Interviewer: The target is the DUF305 domain-containing protein from Sporolactobacillus, possibly one domain of it: MKLTRLLILPIMMLTLLIPQTGQAATAHNPMGIPGHDFRHQWLTQTIDKYAPASLAQTMKKDMDTHHHLMSEWRQSSDFKKSNQNCQKKCDKHAKKIRAIKKEQEQGKISAEQAHQKIAKLFHHAKFGSRHQAINQLRTAIKNNDRQAIVQALEQIDHHIQQSNKRLARMLGKTG
Interviewer: The starting design is a 77-residue minibinder: MDDFDDFDEELEDKLFNIKFMFQLLRNKELDPEEAAEFFFESSGFESKDDFKKFLEKLKNPPDEEAEEYENELLDDF

Co-folded model of the target and the binder:
Amino acid sequence: MKLTRLLILPIMMLTLLIPQTGQAATAHNPMGIPGHDFRHQWLTQTIDKYAPASLAQTMKKDMDTHHHLMSEWRQSSDFKKSNQNCQKKCDKHAKKIRAIKKEQEQGKISAEQAHQKIAKLFHHAKFGSRHQAINQLRTAIKNNDRQAIVQALEQIDHHIQQSNKRLARMLGKTG
Amino acid sequence: MDDFDDFDEELEDKLFNIKFMFQLLRNKELDPEEAAEFFFESSGFESKDDFKKFLEKLKNPPDEEAEEYENELLDDF
């Protein structure tokens, strides 16, 4: 049941009837929506299960730092400007969507042609994208390869650290 | 500071794609099937059906919930 990605978390909790400390941290995402809470909880559980203690401690600190920096950025004047700019772009591009849909309705272009024209209005930037290291982590877990799991976790931590450095500089916290 | 200009652009591009997709869904100018064709592979969802069901919930949310969904998609970690 794929609607159940967040239900997968409760189902996984139910199927894990083994007493586990920390498993009681519930996902209270009431909309059943995967997002940072789902990926954050999954990654934290994976770290707890597989990472050596020093790596786990470092990664959790880095993830906490990332969350705080993202939250601070979303409250910053820089974010407010970006958000307003994005809204202006959205309004401008919505007119183009309506024109493309009108051409399709008039039979001037096919559904496939309309799809391709609409696709070009979005940026190639990834949102909710799977990092290569996260995909390597999932594969290593599937193969039960502990060395590959730890290496993937180290790569994920490197990405978190780089993201934190960039966020901190954006917020004027480092020179 | 120039070393990090690409990061600012990546975040702004990501924010744009999220906001634009949400606006089109709310205004019924894109349906969840069409949006999934564009975004499923980068969405972080395990299946396309789950992503489509997520998008169905976004068609008529209160505005404050839309911002929460945007924030959840922006944070990769």
């Amino acid at each position: 049941m794929k609607l159940t990605r967040l239900l997968i978390l409760p189902i996984m909790m139910l199927t894990l009837l083994i007493p586990q400390t920390g498993q009681a941290a519930t996902a209270h995402n009431p909309m059943g929506i995967p997002g940072h809470d789902f990926r954050h909880q999954w990654l934290t559980q994976t770290i707890d299960k597989y990472a050596p203690a020093s790596l786990a401690q470092t990664m959790k600190k880095d993830m906490d730092t990332h969350h705080h920096l993202m939250s601070e950025w979303r409250q910053s004047s820089d974010f407010k400007k970006s958000n307003q700019n994005c809204q202006k772009k959205c309004d401008k591009h919505a007119k183009k969507i309506r024109a493309i849909k009108k051409e399709q309705e008039q039979g001037k272009i096919s559904a496939e042609q309309a799809h391709q024209k609409i696709a070009k209005l979005f940026h190639h930037a990834k949102f909710g994208s799977r990092h290569q290291a996260i995909n390597q982590l999932r594969t290593a877990i599937k193969n039960n390869d502990r060395q590959a799991i730890v290496q993937a976790l180290e790569q994920i931590d490197h990405h978190i650290q780089q993201s934190n450095k960039r966020l901190a500089r954006m917020l004027g916290k480092t020179g | 500071m120039d070393d990090f200009d690409d990061f600012d652009e990546e975040l702004e591009d990501k924010l744009f794609n999220i906001k634009f997709m949400f606006q089109l869904l709310r205004n019924k100018e894109l349906d969840p099937e069409e949006a999934a064709e564009f975004f499923f592979e980068s969405s972080g969802f395990e299946s396309k059906d789950d992503f489509k069901k997520f998008l169905e919930k976004l068609k008529n949310p209160p505005d404050e919930e839309a911002e929460e969904y945007e924030n959840e998609l922006l944070d990769d970690f």
Interviewer: What kind of site does it face?

Designer: A mostly helical surface, rich in histidine and arginine, with greasy patches between them. The binder's helix 1 supplies much of the interface: Phe7, Leu11, Leu15, Phe16 and Phe20 pack against target residues such as Met170, Trp73, Phe79 and His93. Its Glu29 pairs with the target's Arg98. Structures and verdicts alike are computed, not measured: a model predicts each complex, and its interface is scored to judge binding.

Interviewer: The first design makes the swap E72D, in helix 4. How does it fare?

Designer: It is predicted to be tolerated, ranking level with the starting design, which remains the working design. The binder's Glu72 sits near the target's Asp37, a like charge. Asp72 instead packs on the target's His36 and hydrogen-bonds to its backbone, while its own backbone bonds to Arg39. The pose also shifts, and binder Phe39 loses Phe127, which may offset the new contacts.

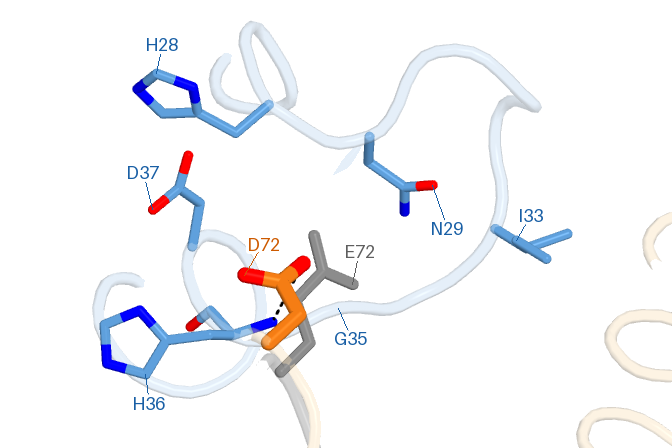
Close-up of E72D, with the old side chain gray, the new one orange and target residues, including Gly35, His36 and Asp37, blue. The close-ups each come from a single predicted structure, whose polar contacts are dashed; some don't hold up in repeat predictions, and the text doesn't count them.

Interviewer: Next is F4E, in the loop before helix 1. What does a charge do there?

Designer: By the score, it neither outperforms nor underperforms, so the working design is unchanged. Phe4 packs on the target's Arg166 and Arg169; Glu4 forms a salt bridge with Arg166 instead. One plausible reading is that opposite charge makes up for the lost aromatic packing.

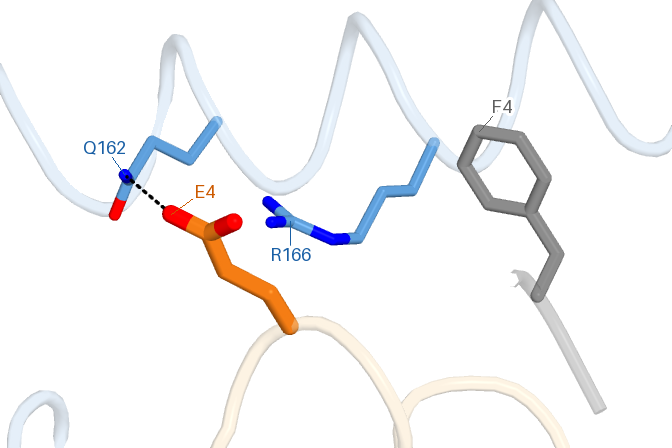
Close-up of F4E beside the target's Gln162 and Arg166.

Interviewer: Then E46Q, in the loop after helix 2.

Designer: The calculation calls it neutral, and Glu46 stays in the working design. That glutamate has no steady target contact, whereas Gln46 packs on the target's Trp42. Elsewhere, binder Phe40 gains contact with Arg138, but Asp13 loses His123 and Phe45 loses Pro34. Perhaps these changes roughly cancel.

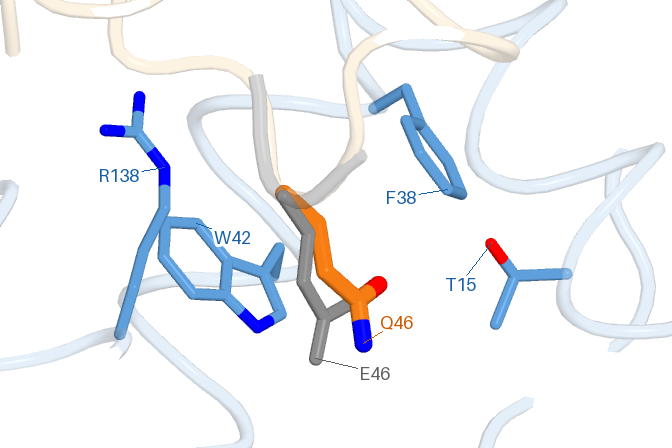
Close-up of E46Q, with the target's Phe38, Trp42 and Arg138 among the residues drawn.

Interviewer: The following design has two swaps, D13P in helix 1 and E65D in helix 4. What is the verdict?

Designer: The pair is predicted to be tolerated, with no gain to carry forward. Residue 13 packs on the target's His123 before and after, and residue 65 has no steady target contact either way. Proline usually sits poorly inside a helix, and the contacts don't explain why it passes here. The pose shifts too, so neither swap can be judged alone.

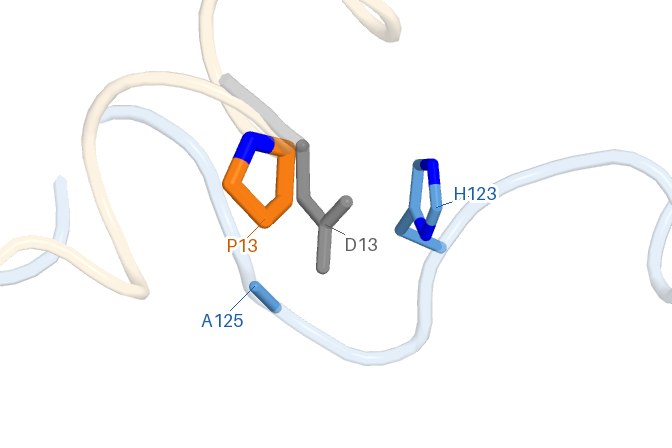
Close-up of D13P near the target's His123 and Ala125.

Interviewer: Back to position 46, with E46D on the working design. Does a shorter acid change anything?

Designer: Not in rank: the score puts it level, and Glu46 stays. Asp46 does reach the target, packing on Ile11 and forming a salt bridge with Arg138. Opposite charges suit each other there, but the pose moves and binder Phe39 loses Phe127, so the local gain may be paid for elsewhere.

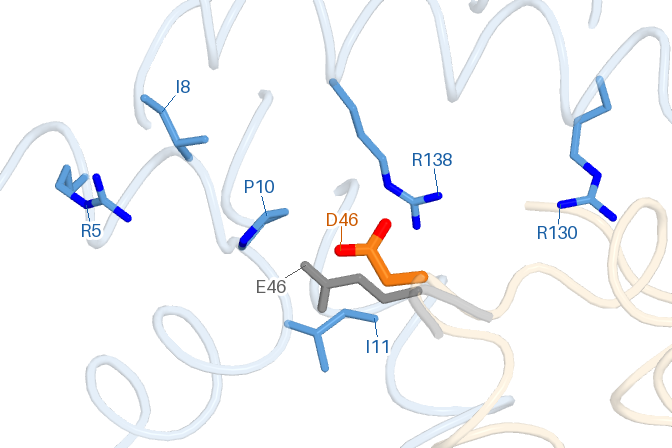
Close-up of E46D, with the target's Ile11, Arg130 and Arg138 among the residues shown.

Interviewer: What about K57V, in helix 3?

Designer: This swap is tolerated in silico, and the working design keeps Lys57. Neither side chain has a steady target contact, which fits the flat result. The pose shifts as well: Glu46 picks up the target's Arg138, while Asn17, Phe39 and Phe45 each lose a contact.

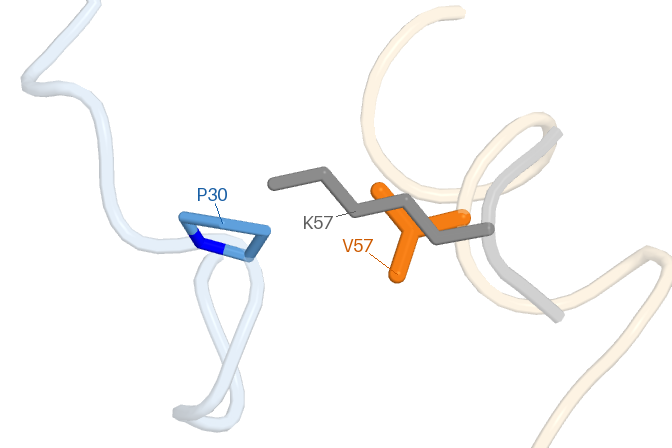
Close-up of K57V beside the target's Pro30.

Interviewer: Another double: L74F in helix 4 and F77W in the loop at the binder's end. Does added aromatic surface count?

Designer: The two together are predicted to be neutral, so neither is adopted. Leu74 makes only marginal contact with the target's Met70 and Trp73, and Phe74 packs on both. Trp77 keeps the backbone hydrogen bond to His40 and the packing on His66, Ile156 and Ile160, adding Arg130 and Ile134. The contacts improve on paper, and nothing in them explains why the rank doesn't.

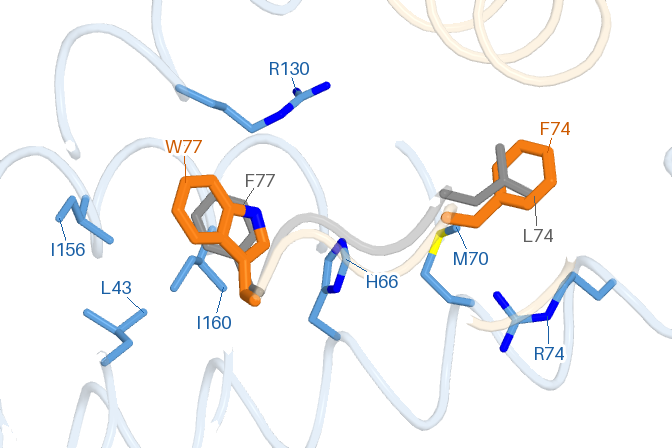
Close-up of L74F and F77W, with the target's Met70, His66, Arg130 and Ile160 among the residues drawn.

Interviewer: Position 4 returns with F4L. Is a smaller greasy side chain enough?

Designer: It is, in the sense that the calculation ranks it level; Phe4 stays in the working design. Leu4 leaves Arg166 and Arg169 and packs on the target's Met170, greasy against greasy. With Glu4 tolerated as well, this position looks permissive.

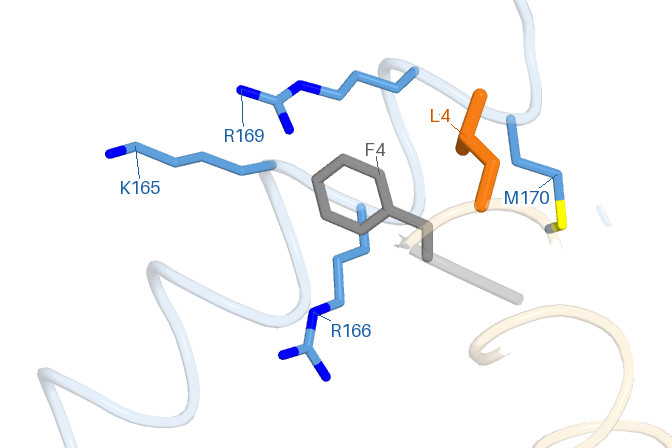
Close-up of F4L near the target's Arg166, Arg169 and Met170.

Interviewer: Now K14F and L24Y together, both in helix 1.

Designer: The pair is disfavored by the calculation and is dropped. Residue 14 trades packing on the target's Phe127 for packing on Arg130. Tyr24 looks busier than Leu24: it keeps Ile97, adds His93 and Ala94, and its side chain hydrogen-bonds to the backbone of Cys90 and Ala94. Still, the pose shifts, and Asp8, Asp13 and Phe16 lose contacts with Met170 or His123. Those losses may matter, but the design can't say which swap is at fault.

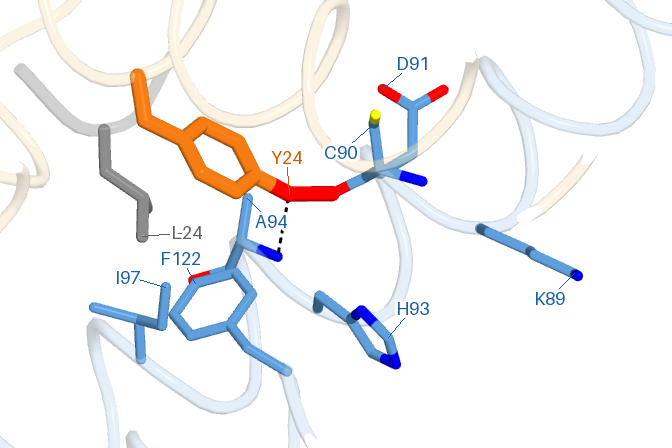
Close-up of L24Y, with the target's Cys90, His93, Ala94 and Ile97 among the residues drawn.

Interviewer: Next, F38Y in helix 2 and F77P in the end loop, again on the starting design.

Designer: This double is superior by the score, and both swaps enter the working design. Tyr38 keeps Phe38's packing on the target's His115, Ile118 and Ala119, then adds Phe122 and a hydrogen bond to His115. Pro77 still packs on His66 and Ile160 but gives up Ile156 and the backbone bond to His40. The tyrosine's added polar contact is a tempting explanation, though the swaps were never separated.

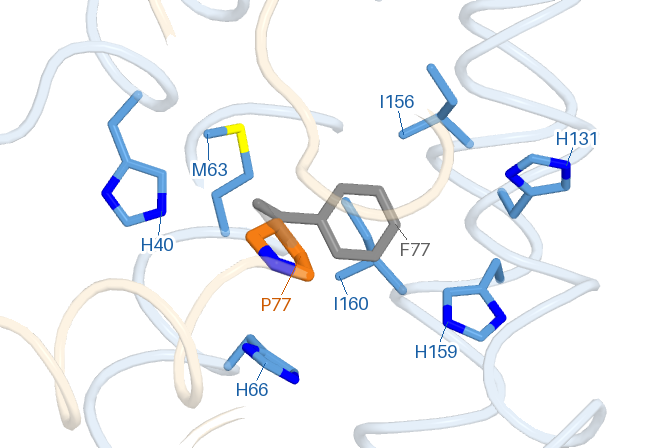
Close-up of F77P, with the target's His40, His66, Ile156 and Ile160 among the residues shown.

Interviewer: On that new working design, D76S changes the same end loop. Does the charge matter?

Designer: Apparently little: the swap is predicted to be tolerated, and Asp76 stays. In this working design Asp76 forms a salt bridge with the target's Arg39. Ser76 gives up the charge but still packs on that arginine and hydrogen-bonds to it, which may be enough to hold the rank.

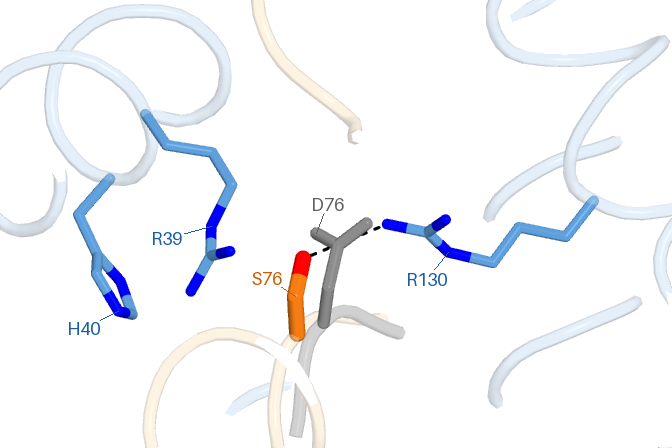
Close-up of D76S beside the target's Arg39, His40 and Arg130.

Interviewer: Then F7A in helix 1 with E41K in helix 2.

Designer: Together they are predicted to be damaging, and the working design keeps Phe7 and Glu41. Phe7 packs on the target's Ser163, Arg166 and Leu167; Ala7 has no steady contact. Residue 41 also loses its backbone hydrogen bond to Arg138, and nearby Phe40 lets go of that arginine. Lost greasy surface is a likely factor, but the blame can't be divided.

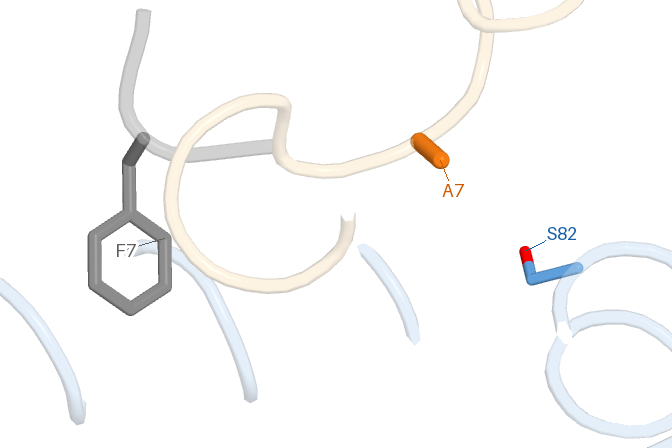
Close-up of F7A, with the target's Ser82 drawn.

Interviewer: S43R puts a long, charged side chain at the end of helix 2. What follows?

Designer: It underperforms in silico, so Ser43 remains. Ser43 makes only marginal contact with the target's Arg39 and Arg138, and Arg43 merely grazes Arg39. Meanwhile binder Phe40 loses its packing and backbone bond to Arg138. Placing positive charge beside two arginines is a reasonable suspect.

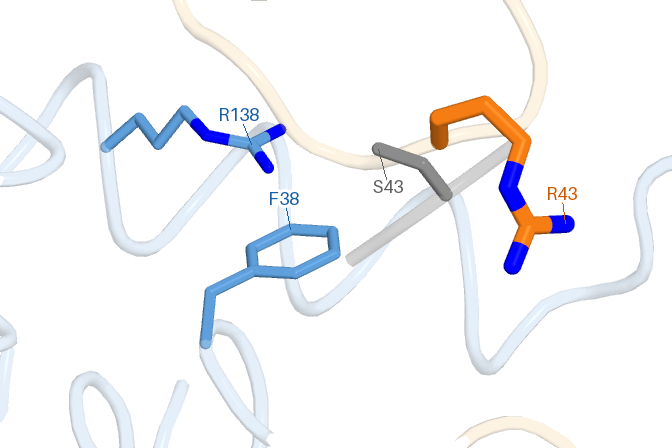
Close-up of S43R near the target's Phe38 and Arg138.

Interviewer: Position 7 comes up alone this time, as F7L.

Designer: The score sees no real difference, and Phe7 stays. Leu7 packs on the target's Arg166 but no longer on Ser163 or Leu167. It remains a sizeable greasy side chain, which may be why the smaller footprint is tolerated.

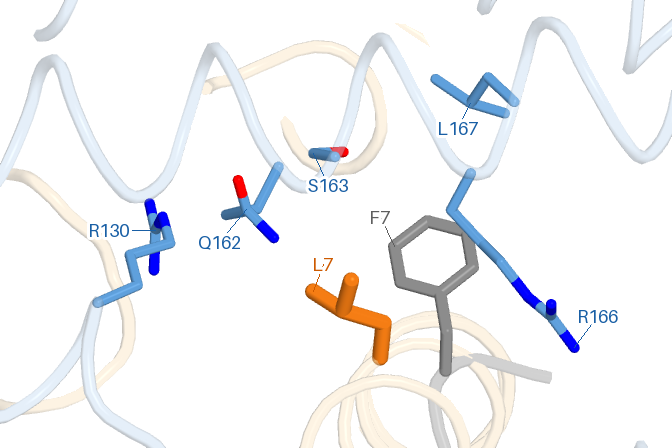
Close-up of F7L, with the target's Ser163, Arg166 and Leu167 among the residues drawn.

Interviewer: And E46P, at the loop position where Gln and Asp were tried on the starting design?

Designer: This one is favored by the calculation and joins the working design. Here Glu46 hydrogen-bonds to the target's Trp42 and packs on it. Pro46 gives up the hydrogen bond but packs on both Trp42 and Phe38. A greasy ring may suit those two aromatics better than a charge does, and as a single swap, the gain is its own.

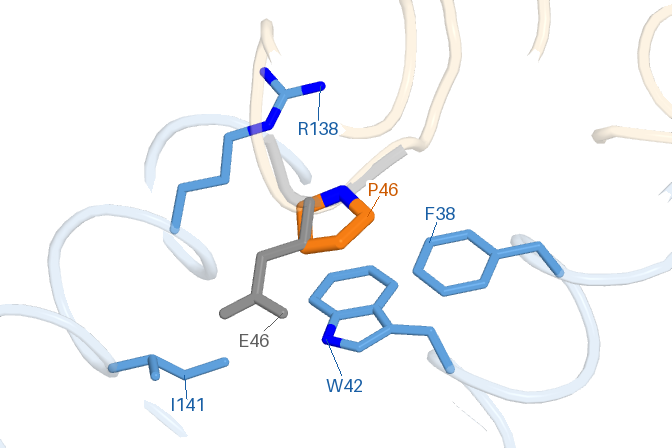
Close-up of E46P, with the target's Phe38, Trp42 and Arg138 among the residues drawn.

Interviewer: Where does that leave the working design?

Designer: It is the overall best, predicted to be superior to the starting design, and it carries F38Y, F77P and E46P: MDDFDDFDEELEDKLFNIKFMFQLLRNKELDPEEAAEYFFESSGFPSKDDFKKFLEKLKNPPDEEAEEYENELLDDP

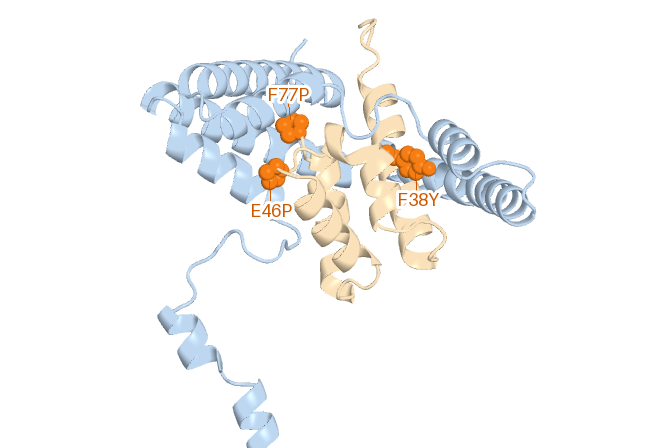
The whole final complex, with the target pale blue, the binder pale orange and the side chains changed from the start as orange spheres.

Interviewer: So what does this target want from a binder?

Designer: The predictions favor a greasy face on helix 1. Phe7, Leu11, Leu15, Phe16, Phe20 and Leu24 carry much of the modelled contact. Of these, only 7 and 24 are tested: Leu serves at 7, while Ala there, paired with E41K, is disfavored, as is Tyr at 24 paired with K14F.

At position 38, an aromatic that can also hydrogen-bond looks promising beside the target's His115, though F38Y was only tried with F77P. At 46, proline against Trp42 and Phe38 has the clearest support; Gln and Asp bring no gain there.

The target's many arginines offer partners for acids: in the final model, Asp3, Glu10, Glu29, Glu72 and Asp76 all form salt bridges. Yet a salt bridge alone doesn't guarantee a better rank, as F4E and E46D show, and Ser replaces Asp76 without a predicted penalty.

What to avoid is extra positive charge near Arg39 and Arg138. S43R is the direct evidence; E41K is consistent, but it is tied to F7A. And count contacts with caution: several designs gain them without being predicted to bind any better.